# Sequence changes in a minibinder against an HPt domain-containing protein

The target is an HPt domain-containing protein from Burkholderiales.

Target sequence: MTLPFTPANGPQASPDGSTSGDTVLDADALANLAQLDPTGANRLMQRVLTTYRSSMARLLAQLTQARAQPDPASQRLVAHTLKSSSASVGALVLSQLCGDAEKALREGRLDDVPALLDQLVAEAARVDAAVLQLLADT

Starting binder sequence: SIELRFLIGIIREFLALRFYGQAVAIHEVSRDVIRRARRRGMSREDREEVEEIKRLVREIIRKYRERYGEDPPVSAADLD

Structure prediction before any mutation:
Amino acid sequence: MTLPFTPANGPQASPDGSTSGDTVLDADALANLAQLDPTGANRLMQRVLTTYRSSMARLLAQLTQARAQPDPASQRLVAHTLKSSSASVGALVLSQLCGDAEKALREGRLDDVPALLDQLVAEAARVDAAVLQLLADT
Amino acid sequence: SIELRFLIGIIREFLALRFYGQAVAIHEVSRDVIRRARRRGMSREDREEVEEIKRLVREIIRKYRERYGEDPPVSAADLD
Repeated sequence: MTLPFTPANGPQASPDGSTSGDTVLDADALANLAQLDPTGANRLMQRVLTTYRSSMARLLAQLTQARAQPDPASQRLVAHTLKSSSASVGALVLSQLCGDAEKALREGRLDDVPALLDQLVAEAARVDAAVLQLLADT
Repeated sequence: SIELRFLIGIIREFLALRFYGQAVAIHEVSRDVIRRARRRGMSREDREEVEEIKRLVREIIRKYRERYGEDPPVSAADLD
């Protein structure tokens, strides 16, 4: 039986493997992004990653507020927005968690939401650390 | 092509997040990507994707001007 929160592909069978570094940000997504600016002349990678960190920090602050004074519509908006930006930088686990939370909120499954948001916030911290490390390595 | 579609996604993301300060970098990247696509030879799908990129780049430049009160230092002719 496949859990409803499990990504649909075979590589997801290894999320419990704890492969450090490369499982937080997908290498193929980062390679696609790098390929748009292959010489680095426009610093596109750095601009996208810096923009993403700024956006994620703002969205997480909004989420904290929307959880404290419960506002499911605001929670859903945060999840929706973070889902697509996370996919763009290769944060695929975070993007999946955002999608799961958005779906639970859309379908009114409010009992599922607190655990999904806890996992979302925890993964966002891992993603931010990975993005910061990637920026430091450039 | 995958490259063109990926660029479309990136520009749409910047527009959705209202990060218009990136308009210059987006313009320069888009010009270079379009030039590479033309040198490779473009399918009909590629030509449609290039037209969408041009539309999106004009949009982020317009949003930049609205927010900052001045045009970014880029030339729209470079995308043609």

All structures and binding outcomes here come from computation, not from experiment.

## Trial 1: Phe6→Gln and Ala25→Tyr

Phe6, in the binder's first helix, rests against target Asn32, Leu33 and Leu36, while Ala25, in its second helix, contacts target Arg47. The predicted verdict on this pair of changes is a severely impaired binder, and the starting design remains the parent sequence.

The variant has no reliable binding position. Placing a polar glutamine against the target's leucines plausibly costs hydrophobic contact, but its effect cannot be separated from that of the tyrosine.

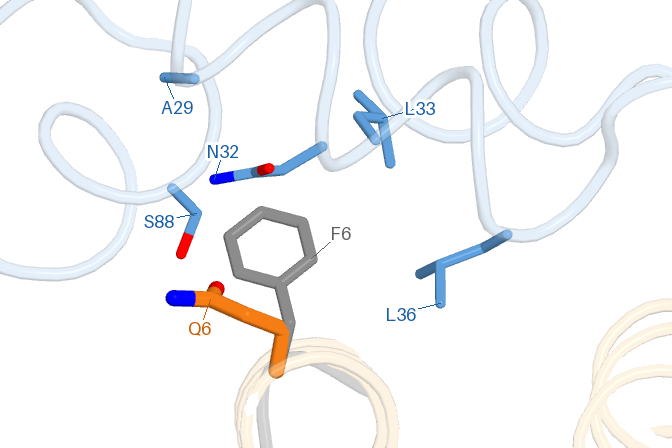
Phe6→Gln is overlaid on the parent's pose near target Asn32, Leu33 and Leu36, with the old side chain in gray, the new one in orange and target residues in blue. In every panel, a dashed line is a polar contact in that particular model; a bond that most other predictions lack is treated as absent in the text.

## Trial 2: Glu13→Leu and Ala25→Tyr

Glu13, in the binder's first helix, lies against target Ser84 and Ser85, hydrogen bonding to Ser84 and to the Ser85 backbone. Binder Ala25 meets target Arg47. Against the target, these changes make for a worse predicted binder, and neither is kept.

Leu13 retains contact with target Ser85, and Tyr25 both contacts and hydrogen bonds to target Arg47. The loss of the serine hydrogen bonds may outweigh that gain, although either change could be responsible.

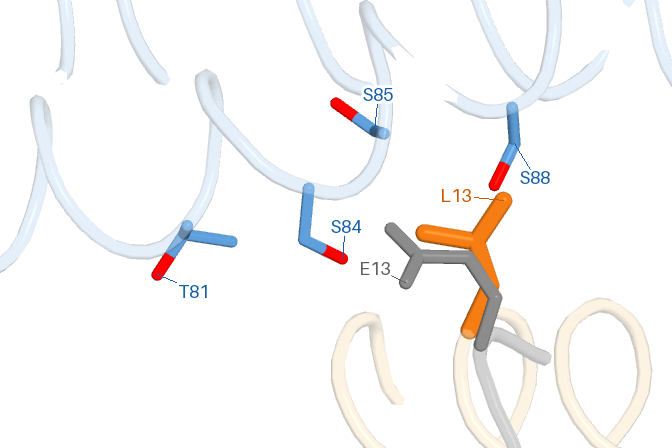
Glu13→Leu is shown beside target Thr81, Ser84, Ser85 and Ser88.

## Trial 3: Ala25→Met and Glu28→Trp

Both positions lie in the binder's second helix, where Ala25 contacts target Arg47 and Glu28 only grazes target Asn42. Under these changes, predicted affinity hardly moves, and the parent sequence is retained.

Met25 reaches target Asn42 and Leu44 as well as Arg47, while Trp28 stays as marginal as the glutamate. Position 25 appears to have room for a flexible nonpolar side chain, though the added contact brings the pair no clear benefit.

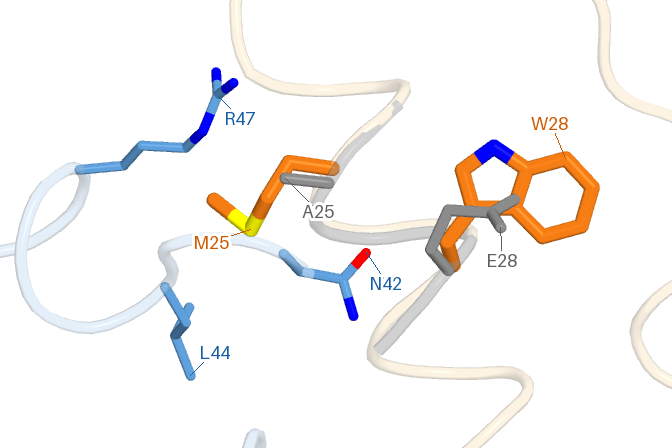
Ala25→Met and Glu28→Trp are shown with target Asn42, Leu44 and Arg47.

## Trial 4: Ile10→Phe and Ile26→Arg

Binder Ile10, in the first helix, sits against target Leu33, and binder Ile26, in the second, lightly brushes target Leu44. The bottom line is much poorer predicted binding, so both changes are dropped.

No dependable bound arrangement emerges. A rigid ring may crowd the surface around target Leu33, or the arginine may bring a charge into nonpolar surroundings. This trial does not distinguish the two.

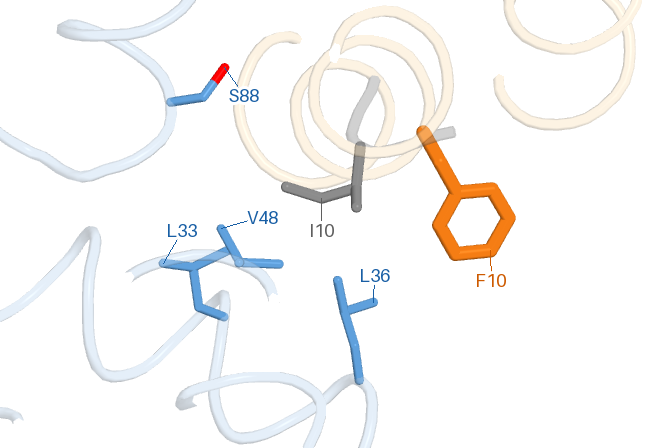
Ile10→Phe appears among target Leu33, Leu36, Val48 and Ser88.

## Trial 5: Val29→His

Val29, in the binder's second helix, nestles against target Leu36, Asn42 and Leu44. If histidine is introduced here, binding is expected to weaken sharply. The parent sequence keeps its valine.

The variant cannot be placed on the target with confidence. Histidine is larger and more polar than valine, and probably fits poorly into a site flanked by leucines.

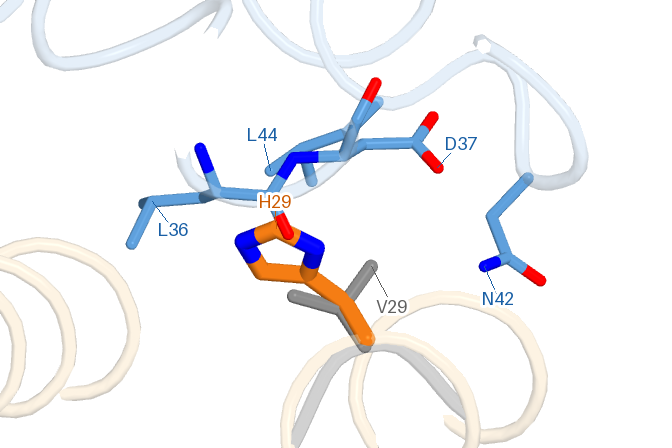
Val29→His is overlaid on the parent's pose beside target Leu36, Asp37, Asn42 and Leu44.

## Trial 6: Leu7→Gln and Glu13→His

In the binder's first helix, Leu7 contacts target Leu36, and Glu13 hydrogen bonds to target Ser84 and the Ser85 backbone. As a variant of the parent sequence, this design is predicted to be a far weaker binder, and it is set aside.

Its bound position is uncertain. Glutamine makes a hydrophobic contact more polar, and histidine may not reproduce the glutamate's hydrogen bonds, so either could contribute.

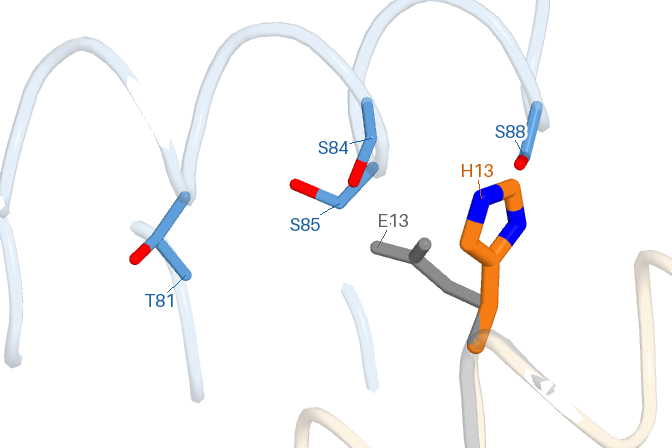
Glu13→His is overlaid on the parent's pose near target Thr81, Ser84, Ser85 and Ser88.

## Trial 7: Ile10→Ala

This change shortens only binder Ile10, the first-helix residue against target Leu33. The computed verdict is a greatly impaired binder, and Ile10 stays.

The prediction settles on no trustworthy complex. Since alanine suits helices well, the likely cause is lost nonpolar bulk at the interface, which a lone methyl group cannot replace.

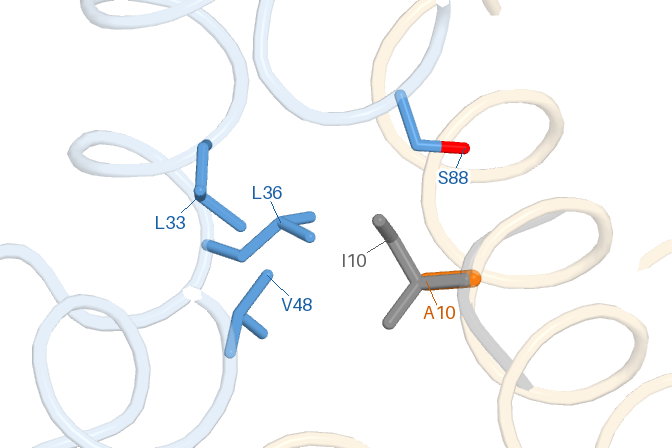
Ile10→Ala is overlaid on the parent's pose among target Leu33, Leu36, Val48 and Ser88.

## Trial 8: Gln22→Tyr

Gln22, in the binder's second helix, lies along target Arg47 and hydrogen bonds to it. Against the target, tyrosine makes for a worse binder in the prediction, and it is not carried forward.

Tyr22 still touches target Arg47 but hydrogen bonds to target Thr51 instead. Farther along the helix, binder Arg36 loses its hydrogen bond to the backbone of target Leu36, suggesting that the larger ring shifts how the helix sits.

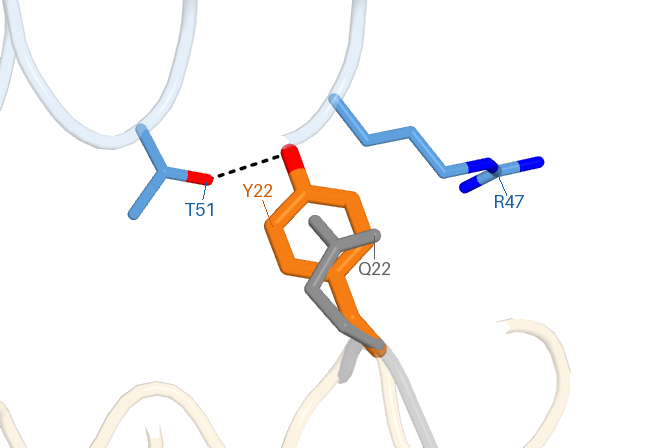
Gln22→Tyr is shown with target Arg47 and Thr51.

## Trial 9: Leu17→Glu and Phe19→Tyr

Leu17, in the binder's first helix, makes only glancing contact with target Ser55, Thr81 and Ser85. Phe19, in the following loop, rests on target Thr51 and Ser55. Under these changes, predicted affinity moves upward, and the variant becomes the parent sequence.

Glu17 forms a salt bridge with target Arg58 and a hydrogen bond to target Ser55. Tyr19 keeps only the Thr51 contact, and binder Glu13 no longer packs against target Ser84. Replacing a loosely engaged leucine with a carboxylate that complements this polar patch is the likeliest source of the gain, although neither change is tested alone.

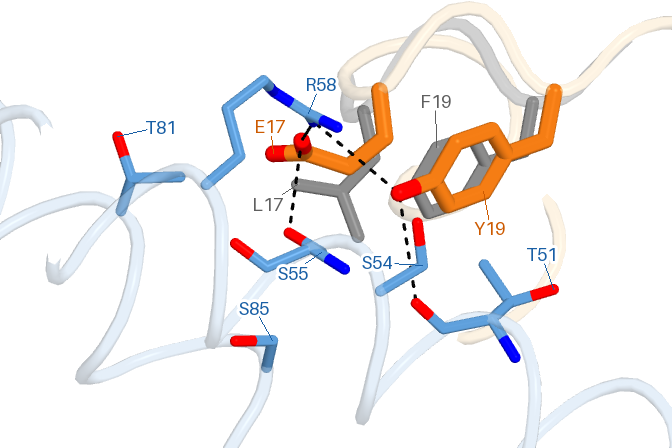
Leu17→Glu and Phe19→Tyr are shown near target Thr51, Ser54, Ser55 and Arg58.

## Trial 10: Phe14→Ser and Glu28→Ile

Phe14, in the binder's first helix, covers target Val48 and Thr51, whereas Glu28, in the second, scarcely reaches target Asn42. The bottom line on this pair is far poorer modelled binding, and the parent sequence stands.

No binding mode is predicted with confidence. Loss of the aromatic ring is the more plausible cause, because serine cannot cover the same surface and position 28 is peripheral, but the pairing leaves this unproven.

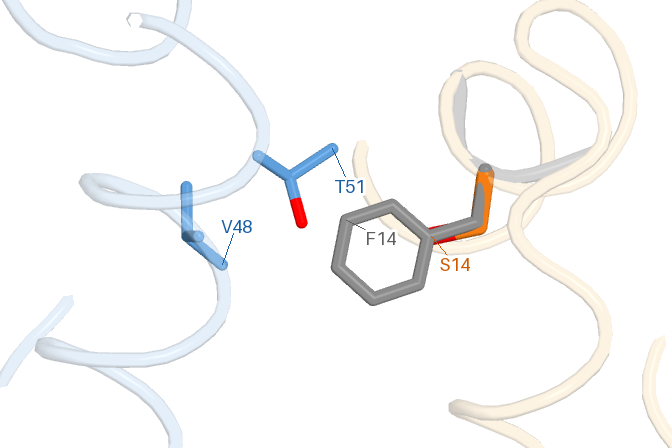
Phe14→Ser is overlaid on the parent's pose next to target Val48 and Thr51.

## Trial 11: Phe6→Val and Val29→Glu

Binder Phe6 contacts target Asn32, Leu33 and Leu36, and in the current parent sequence Val29 contacts target Leu36, Asp37, Asn42 and Leu44. If both changes are introduced, binding is predicted to weaken greatly, so neither is adopted.

The variant's placement is unreliable. Both changes affect the packing around target Leu36, one by shortening a side chain and the other by adding a charge, and their shares are unknown.

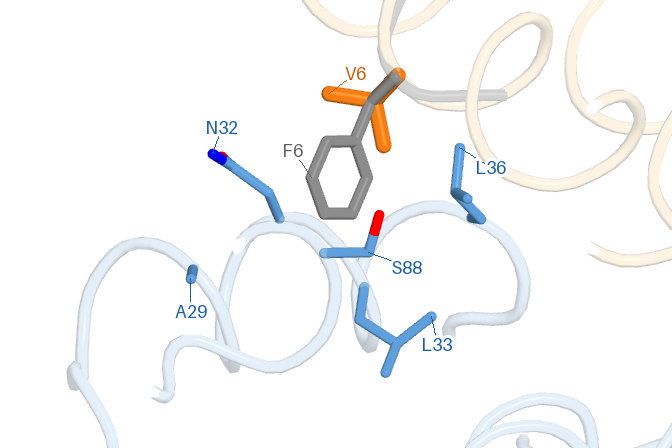
Phe6→Val is overlaid on the parent's pose near target Asn32, Leu33, Leu36 and Ser88.

## Trial 12: Val29→Glu

Here the only residue replaced is binder Val29, with its contacts to target Leu36, Asp37, Asn42 and Leu44. As a variant of the parent sequence, Val29→Glu is a much weaker predicted binder and is discarded.

Again no credible complex results. A carboxylate would probably be costly to bury between the leucines and may be repelled by target Asp37. Because this change suffices for a large loss, trial 11 says little about valine at position 6.

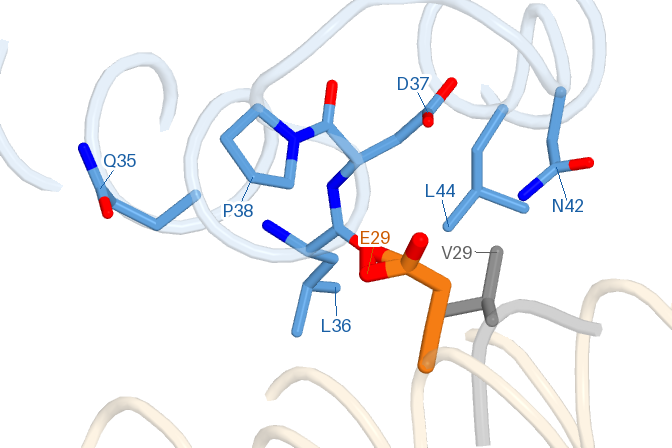
Val29→Glu is shown with target Leu36, Asp37, Asn42 and Leu44.

## Trial 13: Val29→Tyr

An uncharged aromatic residue now replaces binder Val29 beside target Leu36 and Leu44. The predicted verdict is a badly impaired binder, and valine is retained.

The bound geometry is too uncertain to assign contacts. Histidine, glutamate and tyrosine are all both larger and more polar than valine, so the site seems to prefer a compact hydrophobic group, though size and polarity are not tested separately.

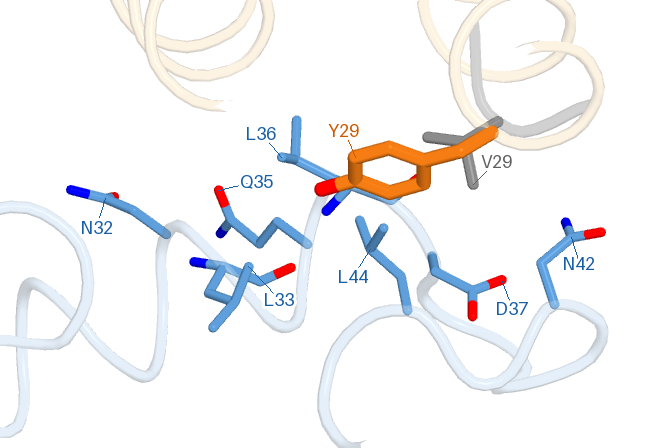
Val29→Tyr is overlaid on the parent's pose near target Leu33, Leu36, Asp37, Asn42 and Leu44.

## Trial 14: Ala25→Arg

Ala25 presents its methyl group from the binder's second helix to target Arg47. Against the target, arginine here makes for a far worse computed binder, and the parent sequence is unchanged.

Arg25 loses the Arg47 contact and only skims target Pro38, while binder Val29 loses touch with target Asp37. Since the long methionine is accommodated in trial 3, repulsion from target Arg47 is a likelier explanation than length alone.

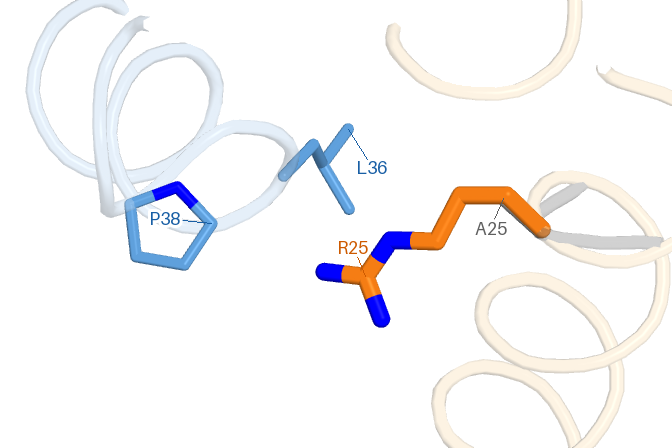
Ala25→Arg is shown near target Leu36 and Pro38, with the parent binder overlaid on the new pose.

## Trial 15: Phe6→Leu

This change swaps the ring of binder Phe6, which meets target Asn32, Leu33 and Leu36, for a smaller aliphatic side chain. Under Phe6→Leu, predicted affinity moves sharply upward, and the change enters the parent sequence.

Leu6 preserves those contacts and also reaches target Ser88. A branched side chain probably seats more snugly here than a flat ring, while remaining hydrophobic enough for the target's leucines.

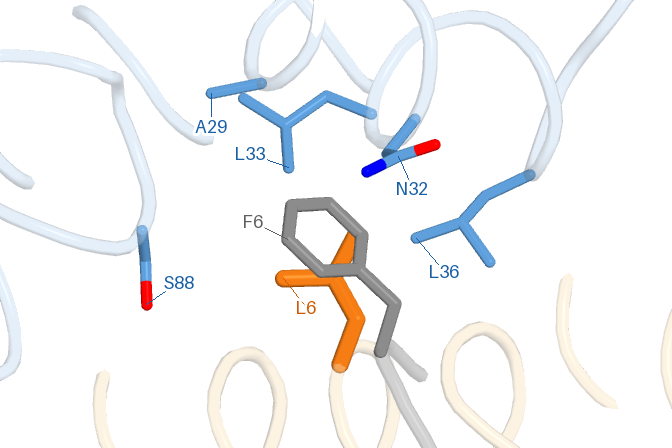
Phe6→Leu is shown among target Ala29, Asn32, Leu33, Leu36 and Ser88.

## Trial 16: Tyr19→Ala

Tyr19, the binder loop residue introduced in trial 9, leans on target Thr51. The bottom line on Tyr19→Ala is improved predicted binding, and this variant becomes the parent sequence.

Ala19 itself hardly reaches target Thr51, but binder Glu17 rearranges. It trades its hydrogen bond to the side chain of target Ser55 for bonds to target Ser54 and the Ser55 backbone. Removing the ring may let the glutamate settle more favorably, which would make the benefit indirect.

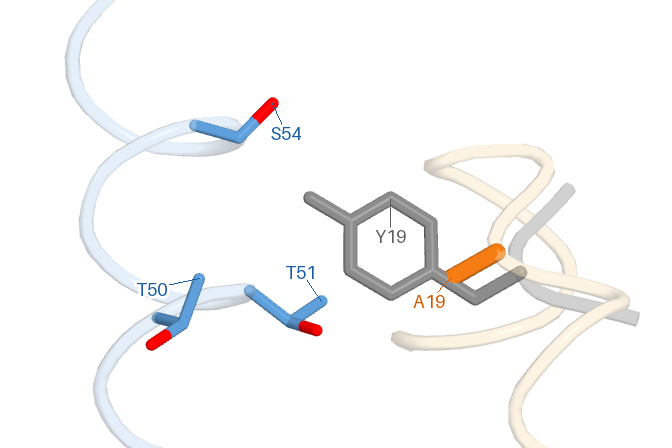
Tyr19→Ala is shown beside target Thr50, Thr51 and Ser54.

## Trial 17: Glu13→Leu and Ala25→Val

In this parent sequence, Glu13 has only faint contact with target Thr51, Tyr52, Ser55 and Ser85, and Ala25 still meets target Arg47. If both changes are introduced, binding is expected to stay about the same, and neither is kept.

Leu13 lies against target Thr51 and Tyr52, and Val25 against target Asn42 and Arg47, while binder Val29 loses contact with target Asp37. Unlike in trial 2, Glu13 has no serine hydrogen bonds to give up, which may explain why leucine is now tolerated. The accompanying change also differs, however, so the comparison is imperfect.

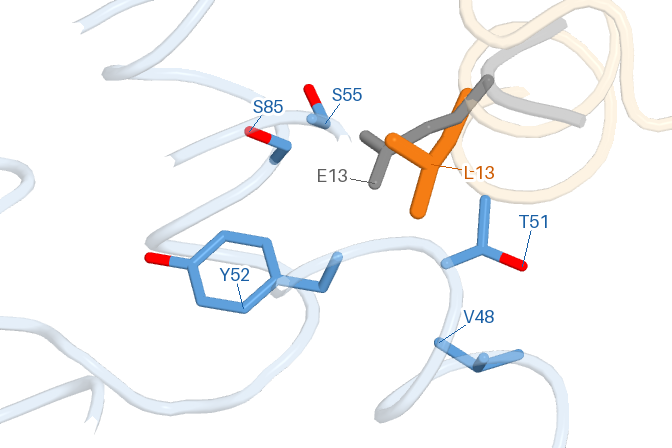
Glu13→Leu is shown with target Val48, Thr51, Tyr52, Ser55 and Ser85.

## The design with Phe6→Leu, Leu17→Glu and Phe19→Ala

The best design overall is that of trial 16. It is predicted to bind far better than the starting sequence, and its interface is modelled with confidence.

Final binder sequence: SIELRLLIGIIREFLAERAYGQAVAIHEVSRDVIRRARRRGMSREDREEVEEIKRLVREIIRKYRERYGEDPPVSAADLD

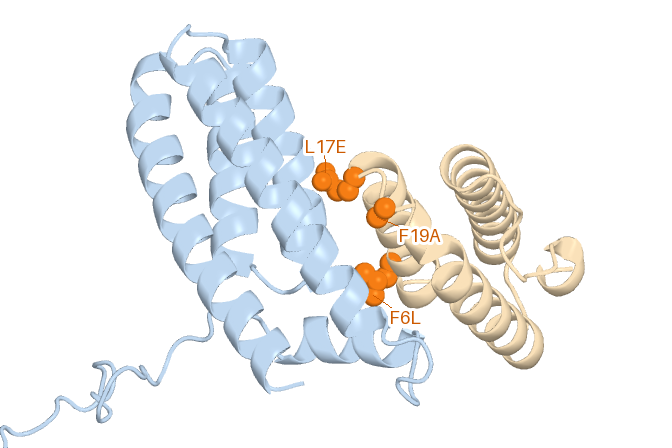
The whole final complex is shown with the target in pale blue, the binder in pale orange and the changed side chains Leu6, Glu17 and Ala19 as orange spheres.

## What the predictions favor against this target

The predictions favor a closely fitted hydrophobic core, in which binder Leu6, Ile10, Phe14 and Val29 cover target Leu33, Leu36, Leu44 and Val48. Position 6 does much better with leucine than with phenylalanine, position 10 needs more bulk than alanine offers, and position 29 favors valine over every larger, more polar residue tried. The ring at position 14 probably matters too, although it is removed only alongside another change.

Around this core, the predictions favor matched polar groups. Binder Glu17 pairs with target Arg58 and hydrogen bonds to target Ser54 and the Ser55 backbone, apparently helped by a small residue at binder position 19. Binder Gln22 hydrogen bonds to target Arg47, and binder Arg36 to the backbone of target Gln35 and Leu36. Alanine suffices at binder position 25, where methionine and valine are tolerated in paired changes.

The modelled results argue against a positive charge facing target Arg47, a bulky or charged side chain at binder position 29, tyrosine at position 22, and stripping nonpolar bulk from position 10. Extra contact alone does not reliably raise predicted affinity, which appears to depend more on matching each site's shape and charge.